Mutating a nanobody against ribosomal protein uL18

The target is bacterial large ribosomal subunit protein uL18: MSSKTLSSRKRVHRRIRKKISGTATRPRLSVYRSNKSIYAQLINDETATTLVAACLKEVEVSGSKIDQARAVGRALATKAMEAGITTVVFDRSGYIYHGRVKALAEGARGERKEDGTNELLQF

The starting nanobody, numbered sequentially along its chain, is: QVQLVESGGALVQPGGSLRLSCAASGFTGITLFMRWYRQAPGKEREWVAGITYPGDRTSYEDSVKGRFTISRDDARNTVYLQMNSLKPEDTAVYYCAKDVLEEDGSVYDYWGQGTQVTVSS

The two are predicted to dock like this:
């Protein structure tokens, strides 16, 4: 055997990696992306509930799919802050952090300030 | 017309198994969560299990962990609850619920009519 598969113990260690988990005060920002749509939600994993959500159809932004994704992210963050949520944990849900997923996250942060904080959600 | 229809409830003996189904139709919004609840006679409705969309993140009430499994079939718009090692205290009407993000940005939950599960010797 020229190479060895990981032992079951080593494989178990990799599978035990902590999953991102959301709470009421620091919910999980979960993103869904398809060819035609993007939406996001803030999840409290302790109670299995969605605290806020935003979708493409609720935003009135013409332009690229990137611009639309950013608008969805901003809409999500606005609803979150109105509900008293300022800090989240980002879950890219298996997507690579680029393109529309990245744009959504940037929209949810808003402008980055000189002091290193975000205009909207902190993550 | 939106509709959630539970099925699969039956009378079973302790230790038995059942699979409940919840078929969804008529929805145009985005599904965020599907959940199972149950209500025993004279008791308040209690949460049993949930599954998120878009991922397959599942969660369970402590008394059913290891015995119940929630799963979904997106092509059929159906969620399942596999119930193994059933106990008399699992006797209840089981309801599915669906959280939907509508086009106006609001989240609504919808409920089915329920299916009866009875576990007795």
């Amino acid at each position: 055997m020229s190479s060895k598969t990981l032992s079951s113990r080593k494989r178990v260690h990799r599978r035990i990696r902590k999953k991102i988990s959301g709470t009421a005060t620091r919910p999980r920002l979960s993103v869904y992306r398809s060819n035609k749509s993007i939406y996001a939600q803030l999840i409290n994993d302790e109670t299995a509930t969605t605290l806020v959500a935003a979708c493409l159809k609720e935003v009135e932004v013409s332009g690229s799919k990137i611009d639309q994704a950013r608008a969805v992210g901003r809409a999500l963050a606005t609803k979150a802050m109105e509900a008293g949520i300022t800090t989240v944990v980002f879950d890219r849900s298996g997507y690579i952090y680029h393109g529309r997923v990245k744009a959504l996250a940037e929209g949810a942060r808003g402008e980055r300030k000189e002091d290193g904080t975000n205009e909207l959600l902190q993550f | 017309q939106v509709q959630l229809v539970e099925s699969g409830g039956a009378l079973v003996q302790p230790g038995g198994s059942l699979r409940l189904s919840c078929a969804a139709s008529g929805f145009t919004g985005i599904t965020l969560f599907m959940r199972w609840y149950r209500q025993a006679p004279g008791k308040e409705r209690e949460w049993v299990a949930g599954i998120t969309y878009p991922g397959d993140r599942t969660s369970y009430e402590d008394s059913v962990k290891g015995r119940f499994t929630i799963s979904r079939d997106d092509a059929r718009n159906t969620v399942y609850l596999q119930m193994n090692s059933l106990k008399p205290e699992d006797t209840a009407v089981y309801y599915c619920a669906k959280d939907v993000l509508e086009e106006d940005g609001s989240v609504y939950d919808y409920w089915g009519q329920g299916t009866q599960v009875t576990v007795s010797s």

All structures and binding effects here come from computation, and none has been measured.

1. What happens when the nanobody's CDR1 takes I30->W and R35->W? The modelled interaction gets much weaker. In the starting design, which serves as the template, I30 rests against target Y39 and R35 grazes target A48 and T49. The mutant cannot be placed reliably on the target, perhaps because one or both tryptophans are too bulky.

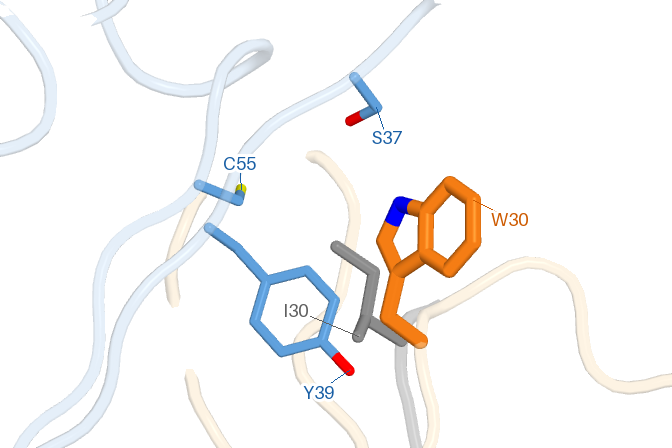
I30->W is overlaid on the template's pose near target S37, Y39 and C55, with the old side chain gray, the new one orange and target residues blue. In every panel, a dashed line is a polar contact in that particular model; the description keeps to bonds found in a majority of the models.

2. How do R57->Q in CDR2 and L101->M in CDR3 fare together? They are expected to hurt. Although close to the target's positive K19 and R28, binder R57 forms salt bridges with target D45 and D91 and hydrogen-bonds to the I20 backbone. Binder L101 lies against target A53, A54 and C55. The mutant's pose is uncertain, but neutral glutamine cannot replace those salt bridges.

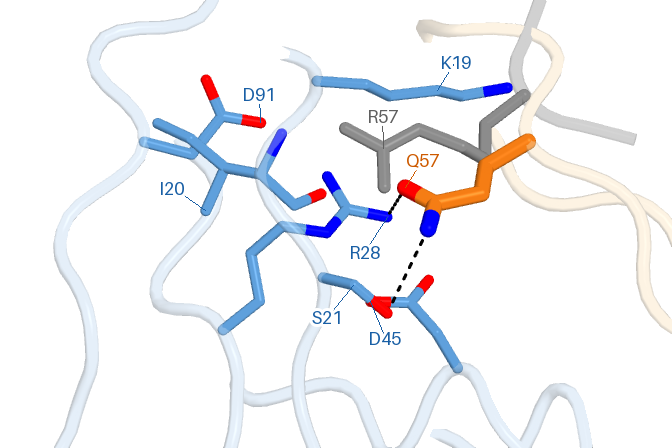
R57->Q is shown with target K19, I20, S21, R28, D45 and D91.

3. What about Y53->A with P54->F in CDR2? The modelled interaction weakens. Binder Y53 uses its backbone to hydrogen-bond with target Q41, while P54 sits against target Y32. No dependable pose emerges for the mutant, so contacts cannot say which mutation is responsible.

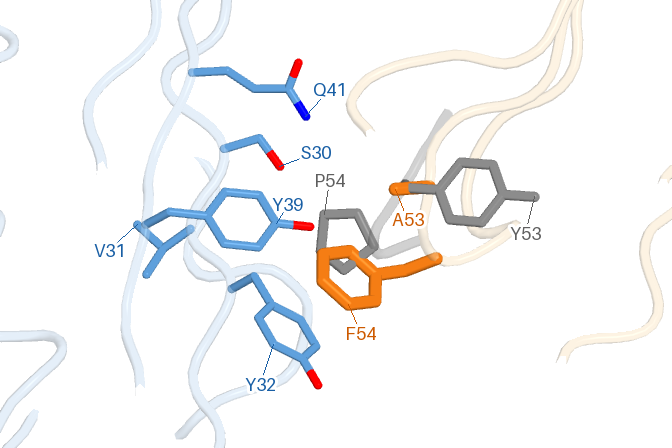
Y53->A and P54->F are overlaid on the template's pose near target Y32, Y39 and Q41.

4. What do E103->D and V107->I do in CDR3? They strengthen the modelled interaction, and both enter the template. The shorter acid at 103 keeps the salt bridge with target K57. Where valine only brushed target A53, isoleucine settles against V52 and A53. That extra nonpolar contact may explain the gain, though neither mutation is tested alone.

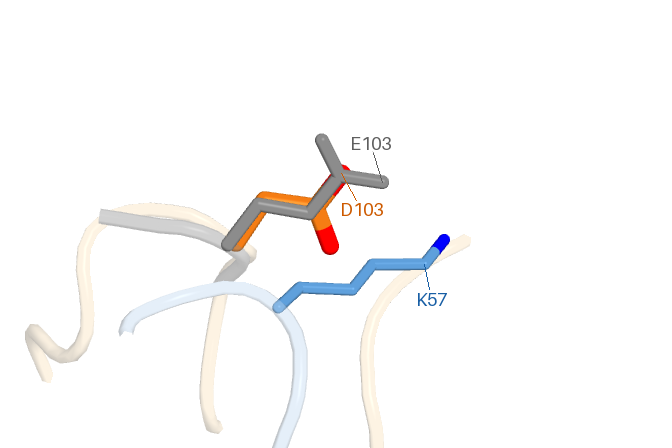
E103->D is shown beside target K57.

5. How does F33->D in CDR1 turn out? It is expected to help greatly, and the template adopts it. Phenylalanine leans on target A48 and T49, whereas aspartate hydrogen-bonds to the backbone of target T50. This strand seems to offer an exposed backbone group that a short polar side chain can satisfy and an aromatic ring cannot.

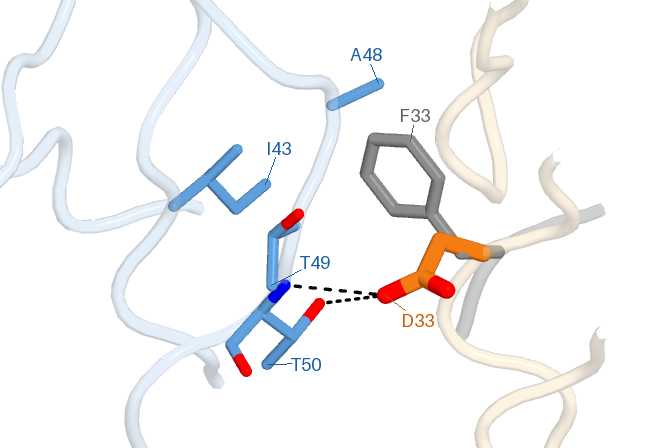
F33->D is shown with target I43, A48, T49 and T50.

6. What follows from I51->W in CDR2 plus D99->T in CDR3? The modelled interaction becomes far weaker. The original residues only skim target A48 and T50, respectively, and neither replacement holds a steady contact. The nanobody shifts, separating its L32 from target A53 and its R57 from target K19. The harm may therefore be indirect, through altered loop shape.

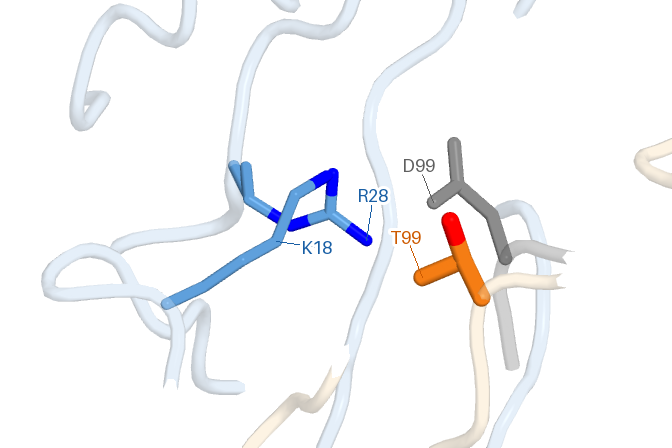
D99->T is shown with target K18 and R28, the template overlaid on the mutant's pose.

7. Does G105->R in CDR3 make a difference? It is expected to hurt badly. The glycine's backbone hydrogen-bonds with K79 on a target helix, and the mutant has no trustworthy pose. Arginine might be repelled by that lysine, or the loop might need glycine's flexibility.

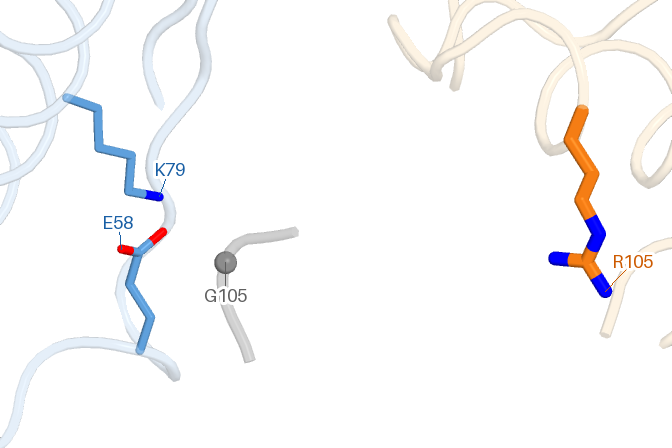
G105->R is overlaid on the template's pose near target E58 and K79.

8. What does L101->M do alone? The modelled interaction stays about the same, so leucine remains. Methionine keeps the contacts with target A53, A54 and C55 and also reaches Y39. Either nonpolar side chain seems to serve, which points to R57->Q as the problem in mutant 2, although the template has since changed.

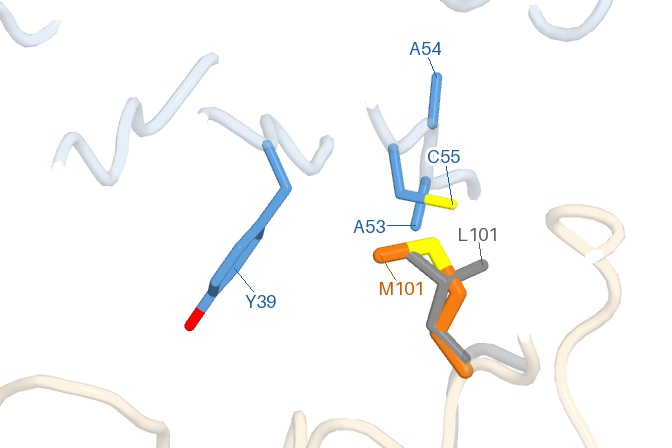
L101->M is shown with target Y39, A53, A54 and C55.

9. How about G55->D in CDR2 with D99->N in CDR3? The pair is expected to help and joins the template. Glycine had no steady contact, while D55 forms a salt bridge with target R28, albeit near the target's negative D91. Binder N99 turns a glancing touch on target T50 into a hydrogen bond to its backbone, perhaps because an amide can donate as well as accept. Elsewhere, binder L32 and D33 gain packing while L101 and I107 lose some.

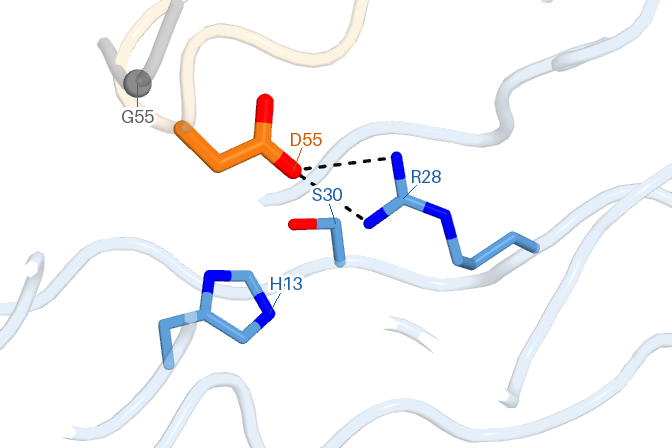
G55->D is shown with target H13, R28 and S30.

10. What comes of L32->M and R35->F in CDR1? A much weaker modelled interaction results. Position 32 keeps target Q41 and T50 but trades A53 for Y39, and position 35 still meets target T49. The cost seems to fall on other binder residues: D33 loses its packing against target A48, and W47 and N99 lose their hydrogen bonds to the target backbone at T47 and T50.

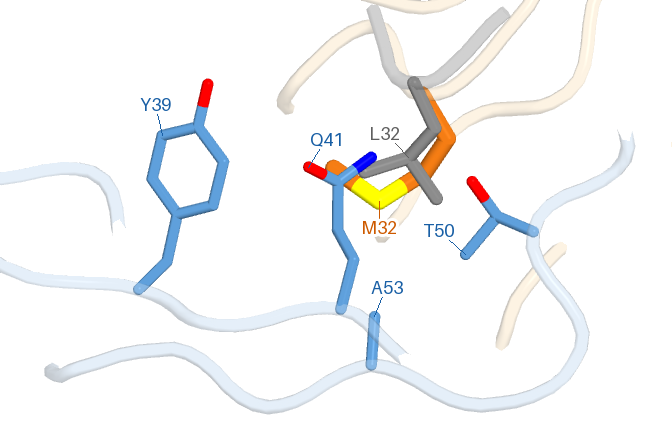
L32->M is shown with target Y39, Q41, T50 and A53.

11. And if CDR2 takes D55->Q? Predicted binding is essentially unchanged, and the template keeps aspartate. Glutamine gives up the salt bridge with target R28, avoids the like charge of D91 and just grazes S93. Those charge effects may cancel, hinting that D99->N mattered more in mutant 9.

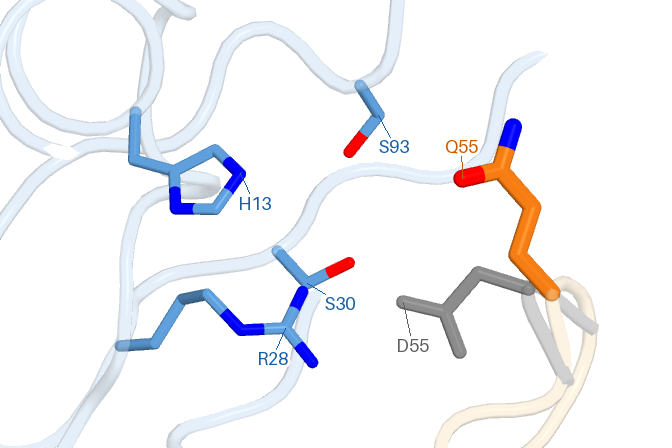
D55->Q is shown with target H13, R28, S30 and S93.

12. What is the effect of E102->S in CDR3? It is expected neither to help nor to hurt, and is not kept. Both side chains make only marginal contact with target C55, so there appears to be little to lose.

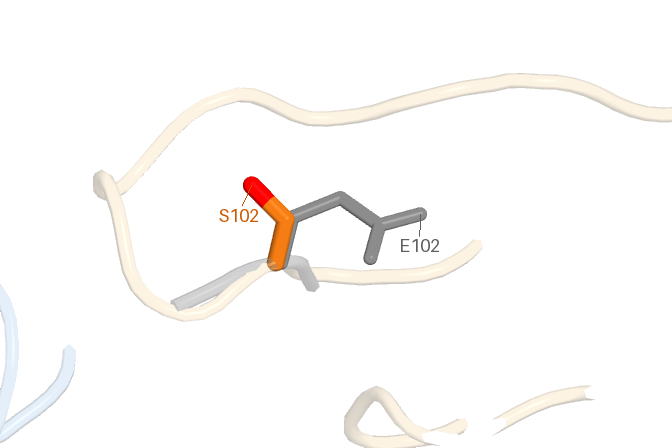
E102->S is shown with no target residue near enough to draw.

13. How does D103->N in CDR3 compare? The modelled interaction holds about level, leaving the template as it is. Asparagine loses the salt bridge but still lies against target K57, and the backbone-to-backbone hydrogen bond with target E58 survives. The charge here appears dispensable.

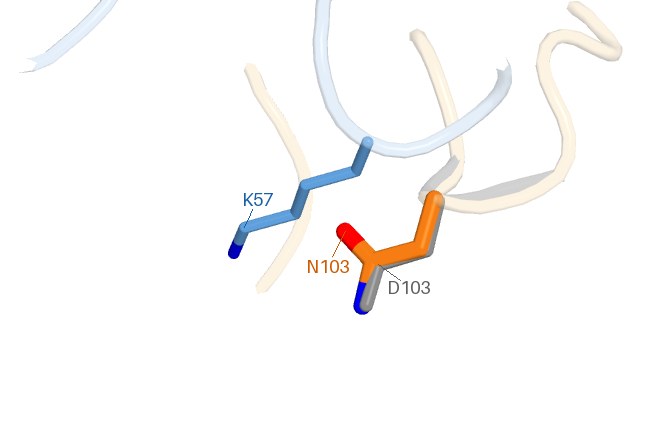
D103->N is shown beside target K57.

14. What happens when Y53->A is paired with S59->P in CDR2? Predicted binding hardly moves, and neither is carried forward. Alanine preserves the backbone hydrogen bond to target Q41, suggesting that P54->F was the likelier problem in mutant 3. At binder position 59, hydrogen bonds to the backbone of target D45, E46 and A48 give way to packing against E46, T47 and A48, possibly an even trade.

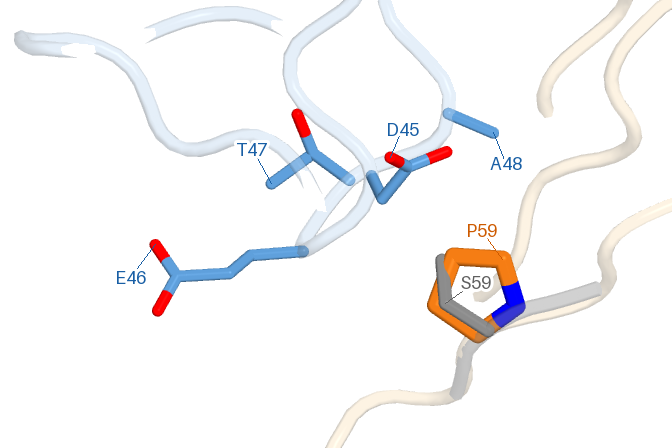
S59->P is shown with target D45, E46, T47 and A48.

15. What does D33->E do in CDR1? It makes the modelled interaction far weaker. Glutamate keeps the hydrogen bond to the target's T50 backbone and even adds contacts with T49 and T50. However, binder W47, Y53 and N99 lose their hydrogen bonds to target T47, Q41 and T50, respectively. The longer side chain probably nudges the surrounding interface out of alignment.

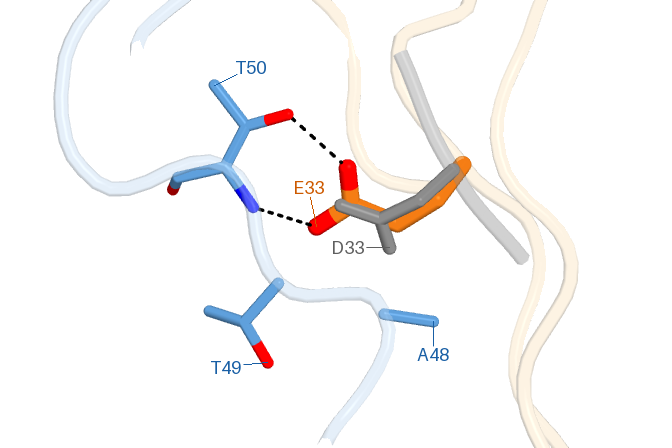
D33->E is shown with target A48, T49 and T50.

The best design is mutant 9, which carries F33->D, G55->D, D99->N, E103->D and V107->I and is predicted to bind far more strongly than the start: QVQLVESGGALVQPGGSLRLSCAASGFTGITLDMRWYRQAPGKEREWVAGITYPDDRTSYEDSVKGRFTISRDDARNTVYLQMNSLKPEDTAVYYCAKNVLEDDGSIYDYWGQGTQVTVSS

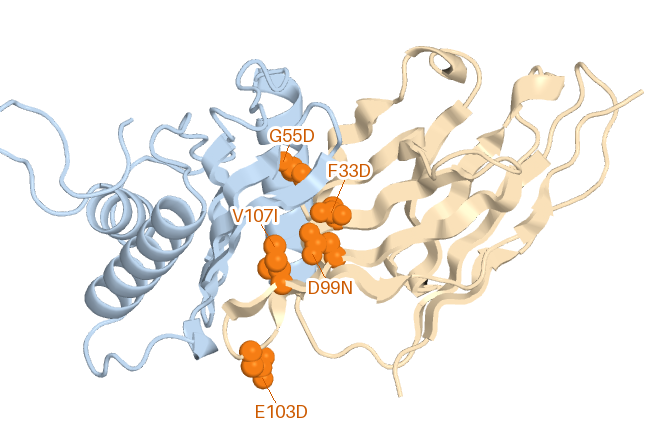
The final complex has the target in pale blue, the nanobody in pale orange and the side chains that differ from the start as orange spheres.

The predictions favor a binder that hydrogen-bonds to the target backbone from T47 to T50. The clearest preference is for short, polar aspartate at binder position 33, accompanied by N99 and framework W47. Binder R57 appears to need its positive charge for target D45 and D91, while leucine or methionine at 101 covers the target strand around A53. Isoleucine at 107 may help, though its packing does not fully persist. Negative charge at binder positions 55, 102 and 103 seems individually optional.

The predictions disfavor glutamate or phenylalanine at binder position 33 and arginine at 105. Larger or aromatic replacements at 30, 35, 51 and 54 also look risky, as do M32 and T99, though all are tested only in pairs. Above all, they argue against gaining local contacts at the expense of the surrounding hydrogen bonds.